# Reading a predicted minibinder interface on DNA polymerase III subunit beta

The target is bacterial DNA polymerase III subunit beta, and the binder is a minibinder of 78 residues.

Target sequence: MGLIIESTENKKILITGTDIELQTLYGRVEFAARANGKTLEIALSTFASLEAFEAKASVITTSVPMGNLNVELEAGQAQDLDNSLMYMKAALEQEGYSVIIEE

Starting binder sequence: SKKEKFLKEARAFISFMRQVIEQAKEKGSSNLDALKQIFEQNILPFYNQDLDPEEKEEILEELEEIKKELEELIKEAQ

Computed backbone of the complex, before any changes:
């Protein structure tokens, strides 16, 4: 499962170091539960497409940040892939991108 | 099938690169070396695919065309 990340009127996806705009990227997340039991660490990797990811192509470096997102969870919230995707989607939407969770 | 997967993946990458190249031409973009780097970092899996040469021929020819086009754009920008 991954993220379809789309540019919007308010937030463009730019290839780093260029003025080249992309309409979409495909995102994959990895997550780790921190030892404190409360923090979910989520890392985003972005690819040109689902097909690029499946072909084992390299990540594409763009204005979409490929960094760790740290989320402090409320008691009872699961530290799993589904929540990791939802938190990353929300964070990217806060930045102004349009994001859909897809396979 | 392994061939169908290869064609789908390769054509998606080719389409992506051609879209990026067209935009670079329209904008007269600088730093075209970044685009060549993206191309070169992503093509190795397609060349190394375990398929008969005939099954890969069309795709590898298209990748070579993209490579030449990028090299010419970079030369023209110098």
């Amino acid at each position: 499962m991954g993220l379809i990340i789309e540019s919007t009127e308010n937030k463009k996806i730019l290839i780093t170091g260029t003025d080249i705009e992309l309409q979409t990227l495909y995102g994959r997340v990895e997550f780790a539960a921190r030892a404190n039991g409360k923090t979910l660490e989520i890392a985003l990797s972005t690819f040109a497409s689902l097909e690029a990811f499946e072909a084992k192509a390299s990540v594409i470096t763009t204005s979409v940040p490929m960094g760790n997102l740290n989320v402090e969870l409320e008691a009872g919230q699961a530290q799993d892939l589904d929540n990791s995707l939802m938190y990353m989607k929300a964070a990217l939407e806060q930045e102004g991108y349009s994001v859909i969770i897809e396979e | 099938s392994k061939k169908e997967k290869f064609l789908k993946e390769a054509r998606a990458f080719i389409s992506f690169m051609r879209q990026v190249i067209e935009q670079a031409k329209e904008k007269g973009s600088s730093n075209l070396d970044a685009l060549k780097q993206i191309f070169e970092q992503n093509i190795l899996p397609f060349y190394n695919q375990d398929l008969d040469p005939e099954e890969k021929e069309e795709i590898l020819e298209e990748l070579e065309e993209i490579k030449k086009e990028l090299e010419e754009l970079i030369k023209e920008a110098q």

The structures and binding outcomes described here all come from a structure prediction model, and none has been measured in a laboratory.

1. Trial 1 makes three replacements in the starting design, K8R + S29V + N31D, and the variant is predicted to bind worse than this first running best. K8, on the binder's first helix, packs against target E51 and forms a salt bridge with it; R8 only grazes E51 and E54. In the loop after that helix, S29 gives up a hydrogen bond to target D19 and, as valine, packs on T18 and I20. N31 hydrogen-bonds to the backbone of G17, and D31 keeps only light contact there. Lost polar contacts may explain the drop, but the three replacements cannot be separated. The starting design stays.

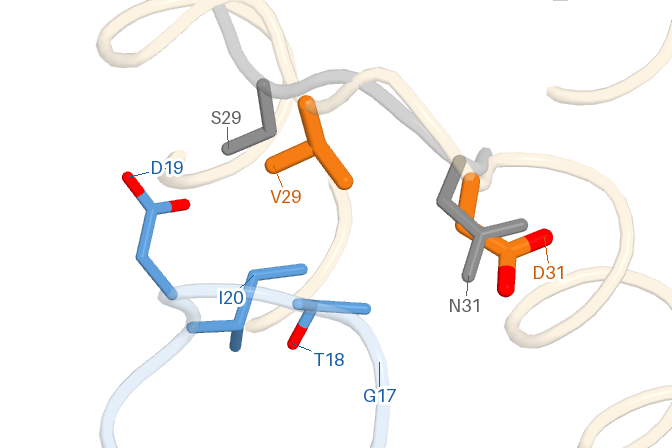
Binder replacements S29V and N31D near target residues G17, T18, D19 and I20, with the old side chains in gray, the new ones in orange and the target in blue. Here and below, any dashes link polar atoms that lie close in one sampled model; only those that persist from model to model count as bonds in the text.

2. With E9L, this binder is predicted to grip the target worse. Position 9 is on the first helix, where E9 packs on target E51, E54 and A55 with its negative charge close to that of E54. L9 removes the like charge and packs on the same three residues, while N42 gains packing on S58. Nothing in these contacts explains the loss. The running best is unchanged.

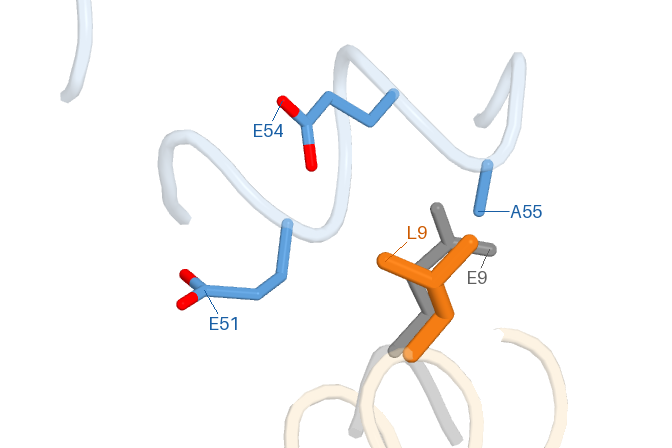
Binder replacement E9L beside target residues E51, E54 and A55.

3. The S15A variant has been compared with the running best, and its predicted binding is judged equivalent. S15 is on the first helix but has no steady contact with the target, and neither does A15. Swapping a small polar side chain for a smaller nonpolar one probably matters little where the target is out of reach. The replacement is not carried forward.

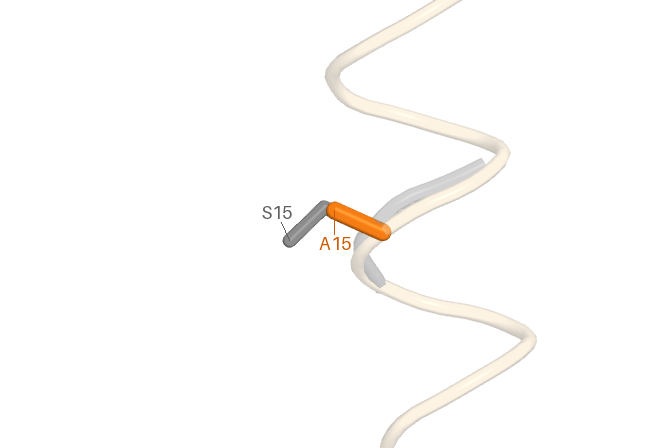
Binder replacement S15A, with no target residue close enough to be drawn.

4. Introduced into this binder, Q23E is a severe setback for predicted binding. Q23, further along the first helix, packs on target I20 and E21 and its side chain hydrogen-bonds to the backbone of E21. For E23 the model finds no reliable placement. The new negative charge would sit near acidic E21, and that repulsion may contribute. The starting design remains the running best.

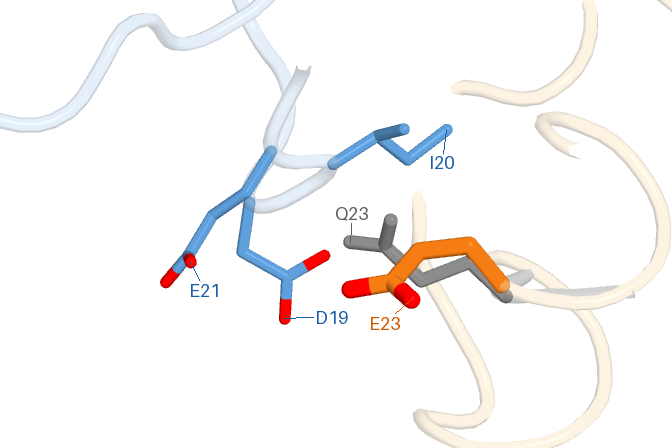
Binder replacement Q23E near target residues D19, I20 and E21.

5. The next variant carries K27S, and its predicted binding is far weaker than that of the running best. K27, near the end of the first helix, hydrogen-bonds to the backbone of target D19 and forms a salt bridge with E21. Serine is short and uncharged, so it cannot replace that salt bridge, which is a likely part of the loss. The variant has no dependable predicted pose, and it is set aside.

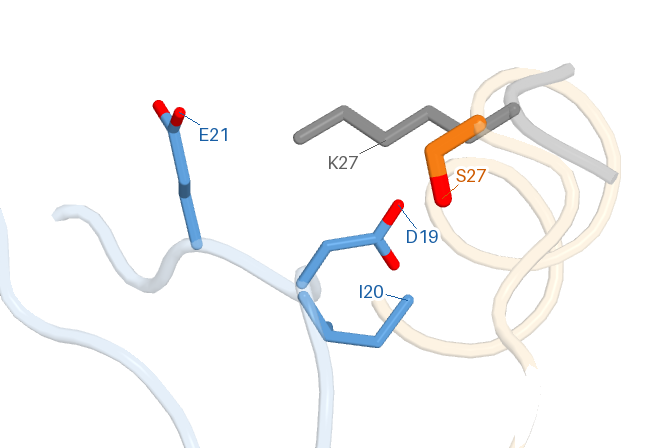
Binder replacement K27S, laid onto the earlier design's pose, near target residues D19, I20 and E21.

6. Trial 6 pairs V20Q + Q23R, and against the running best it is predicted to be far worse. On the first helix, V20 packs on target I15 and I20, while Q23 packs on I20 and E21 and hydrogen-bonds to the backbone of E21. Neither new side chain is placed with confidence. Putting polar glutamine where valine met two isoleucines may be costly, though the pair does not show which replacement does the damage. The starting design is kept.

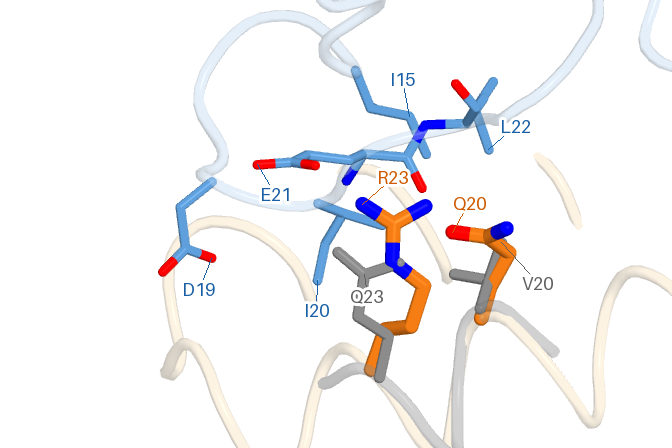
Binder replacements V20Q and Q23R, laid onto the earlier design's pose, near target residues I15, D19, I20, E21 and L22.

7. With E9L + A34I + Q49F, this binder is predicted to grip the target better. L9 again packs on target E51, E54 and A55. At the start of the second helix, A34 only brushes T18, whereas I34 packs on both G17 and T18. Position 49, in a loop, has no steady target contact before or after, and F16 gains packing on I60. The larger nonpolar side chain at 34 may help, but the trial does not isolate it. E9L alone was predicted to be worse, so its effect seems to depend on its companions. All three replacements are carried forward in the new running best.

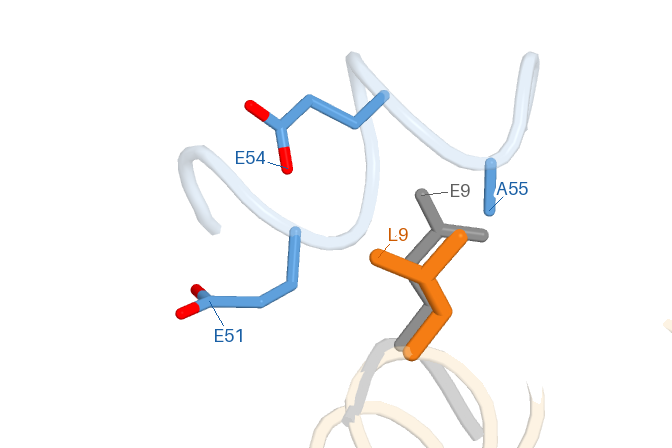
Binder replacement E9L beside target residues E51, E54 and A55, as placed in trial 7.

8. The L9V + A24R variant has been compared with the new running best, and its predicted binding is judged far worse. L9 packs on target E51, E54 and A55; A24, on the same helix, lightly touches I20. Neither V9 nor R24 receives a reliable position. Valine is smaller than leucine, and arginine brings bulk and charge close to a nonpolar residue, so either could plausibly hurt. The running best keeps L9 and A24.

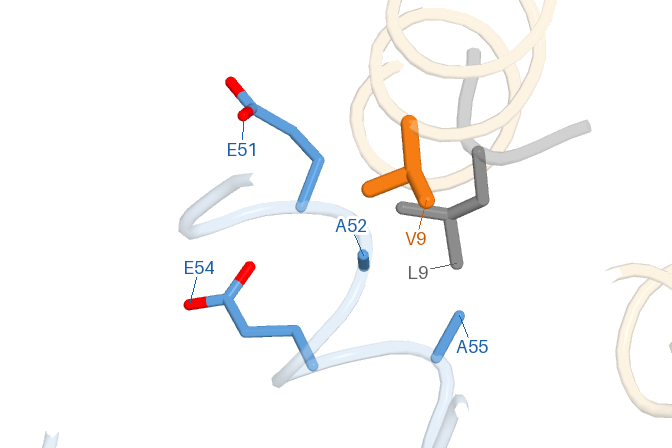
Binder replacement L9V near target residues E51, A52, E54 and A55.

9. Introduced into this binder, N48S is a neutral change for predicted binding. Position 48 is at the end of the second helix, and neither asparagine nor serine makes a steady target contact there. V20 loses its packing on target I15, yet the predicted outcome barely moves. N48 stays in the running best.

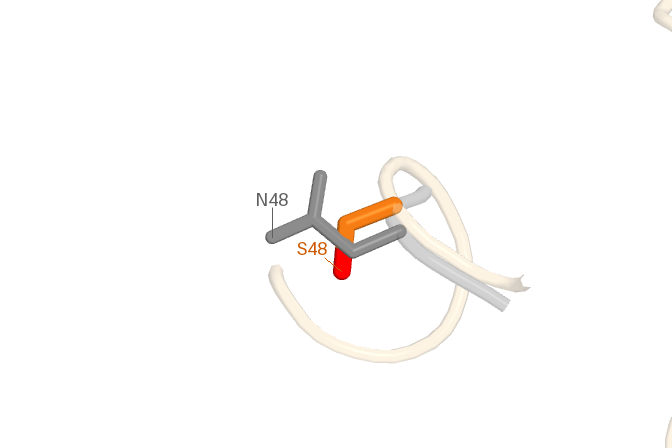
Binder replacement N48S, with no target residue close enough to be drawn.

10. Trial 10 tests L9R + N31H, and its predicted binding is weaker than that of the running best. R9 still packs on target E51, E54 and A55, and adds a salt bridge to E54 and a hydrogen bond to its backbone. H31 trades the hydrogen bond to the backbone of G17 for one to D19, with packing on T18, D19 and I20. K8 also gains a salt bridge with E51. Elsewhere, V20 loses I15, Q23 loses its packing on E21, and K27 loses its salt bridge with E21. Those losses may outweigh the gains, but neither replacement can be blamed alone. The running best stands.

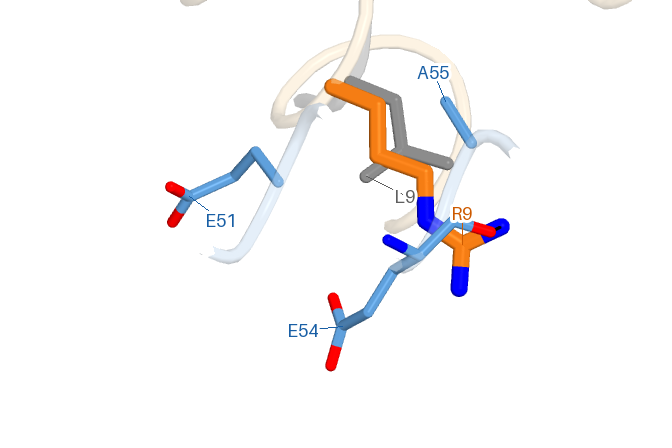
Binder replacement L9R beside target residues E51, E54 and A55.

11. Against the running best, V20F + K27Y + I34S is predicted to be far worse. V20 packs on target I15 and I20, K27 bonds to the backbone of D19 and pairs with E21, and I34 packs on G17 and T18. None of the three new side chains has a trustworthy pose. Tyrosine lacks lysine's positive charge, so the salt bridge with E21 cannot be kept, which is one probable cost among three untested separately. Nothing is carried forward.

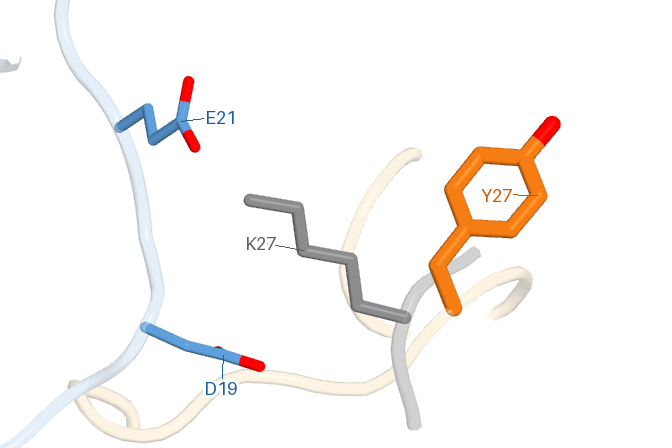
Binder replacement K27Y, laid onto the earlier design's pose, near target residues D19 and E21.

12. With L9Y + A24F, this binder is predicted to grip the target much worse. Y9 packs on target E51 and A55 but no longer on E54, and F24 has no steady contact where A24 brushed I20. P45 gains packing on A55, while F16 and I38 both lose I60 and V20 loses I15. The larger aromatic side chains may fit poorly, since nonpolar contacts disappear across the interface. The two effects remain entangled, and the running best does not change.

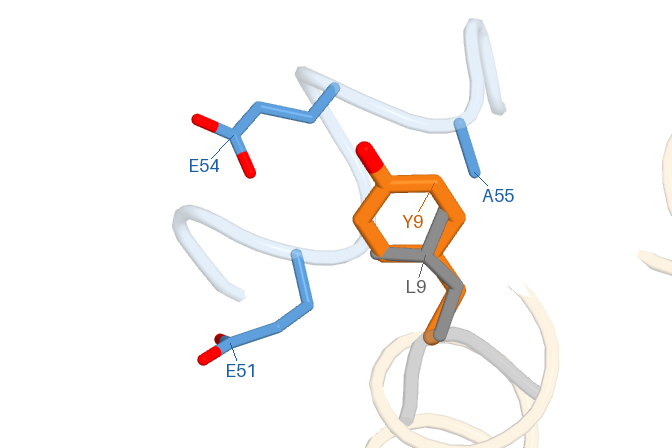
Binder replacement L9Y beside target residues E51, E54 and A55.

13. The Q23M + N31W variant has been compared with the running best, and its predicted binding is judged far worse. Q23 and N31 each hydrogen-bond to the target's backbone, at E21 and G17 respectively. Methionine's side chain cannot replace the polar contact made by Q23, which may explain part of the loss; tryptophan is also far bulkier than asparagine. Neither is confidently placed, and the shares are unknown. Both original residues stay.

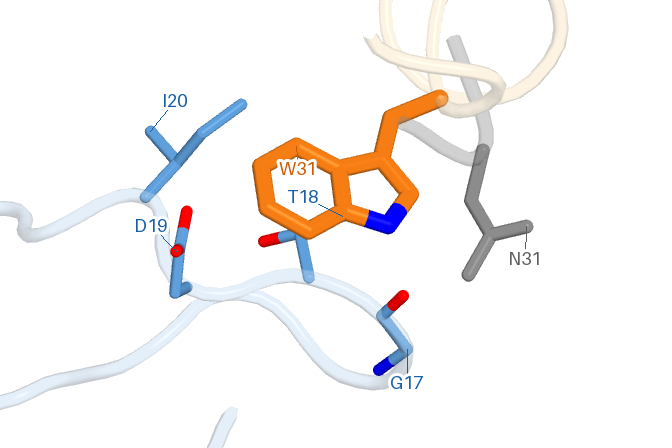
Binder replacement N31W near target residues G17, T18, D19 and I20.

14. Introduced into this binder, N42Q is an improvement for predicted binding. N42, on the second helix, packs on target A57 and hydrogen-bonds to the backbone of S58. Q42 keeps that bond and adds one to the S58 side chain, while nearby P45 gains packing on A55 and A57. There are losses too: K8 from E51, F16 from I60 and V20 from I15. The longer amide side chain probably helps through its extra hydrogen bond. As the only replacement, N42Q earns the credit, and it joins the running best.

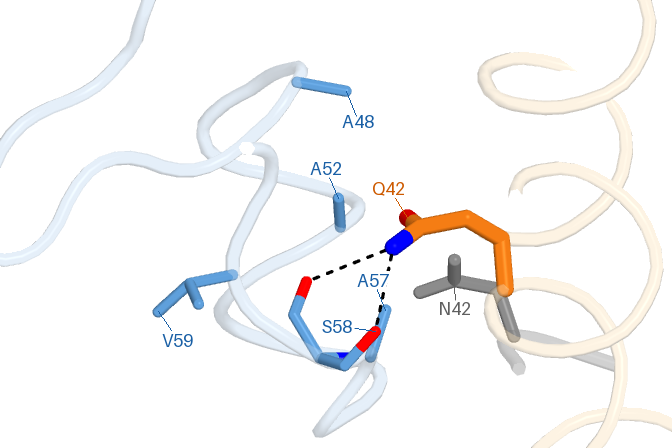
Binder replacement N42Q near target residues A48, A52, A57, S58 and V59.

15. Trial 15 combines K8R + Q19N, and its predicted binding is stronger than that of the running best. K8 now only skims target E51, whereas R8 forms a salt bridge with E54. Position 19, also on the first helix, has no steady target contact with either residue. F16 gains packing on I60, and I38 on I15. The new charge pairing is a plausible contributor, though the two replacements were not tested apart. Both are carried forward.

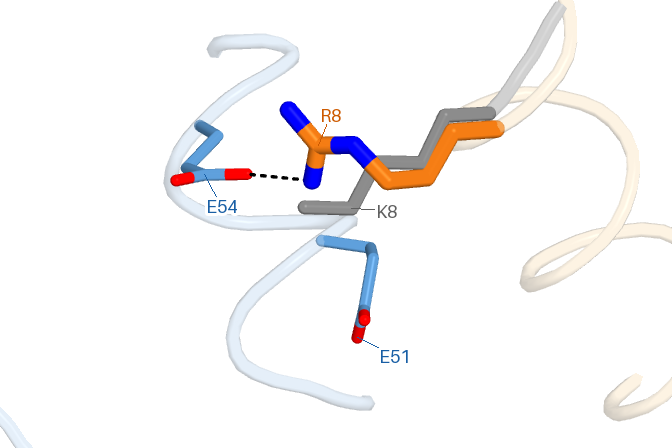
Binder replacement K8R near target residues E51 and E54.

16. Against the running best, S29V is predicted to be equivalent. S29, in the loop between the helices, hydrogen-bonds to target D19; V29 instead packs on T18 and I20. I38 also loses its packing on I15. One polar contact is exchanged for nonpolar ones, which may roughly cancel. S29 is retained.

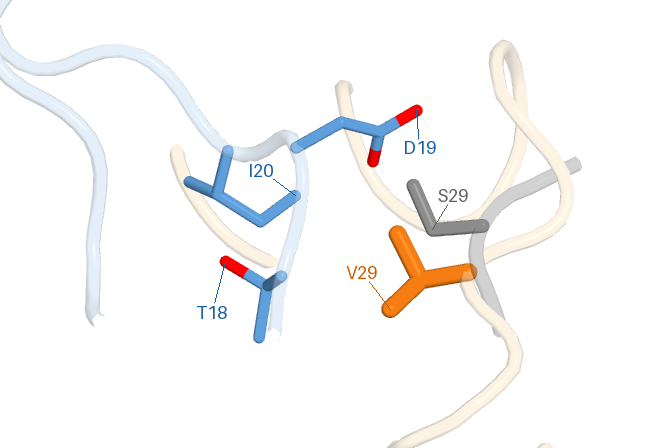
Binder replacement S29V near target residues T18, D19 and I20.

The overall best is the design from trial 15, predicted to bind far better than the start. It carries K8R, E9L, Q19N, A34I, N42Q and Q49F.

Final binder sequence: SKKEKFLRLARAFISFMRNVIEQAKEKGSSNLDILKQIFEQQILPFYNFDLDPEEKEEILEELEEIKKELEELIKEAQ

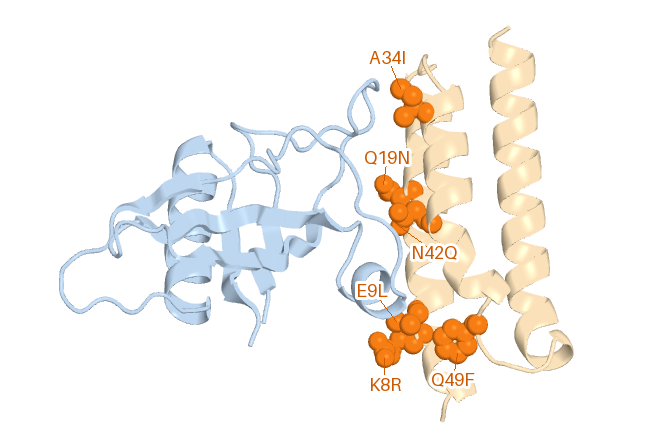
The whole final complex, with the target in pale blue, the binder in pale orange and the side chains that differ from the start as orange spheres.

What does this target want from a binder? The predictions favor a nonpolar strip flanked by well-placed polar and charged side chains. In the final design, A12, F16, V20, L35, I38, P45 and F46 supply much of the packing, with V20 and L35 meeting target I20. Both trials that changed V20 fared far worse, though never with V20 changed alone.

Keep Q23 and K27. Q23 calls for a neutral side chain that can hydrogen-bond to the backbone of E21; glutamate alone was heavily penalized, and arginine and methionine appeared only in losing pairs. K27 calls for length and positive charge, to reach the backbone of D19 and pair with E21. N31 is also worth keeping for its bond to the backbone of G17, although its replacements were always tested in company.

At position 9, leucine is favored in the improved background, but not as a lone change to the start. Valine, arginine and tyrosine all came in losing pairs. Isoleucine at 34 and arginine at 8 look useful, with their individual contributions unresolved; K8R also appeared in a losing trio. Glutamine at 42 has the clearest support, reaching S58 twice.

Avoid negative charge beside E21, and be wary of large side chains at position 24. Positions 15 and 48 tolerated the small replacements tried, and position 29 accepted either serine or valine in the final background.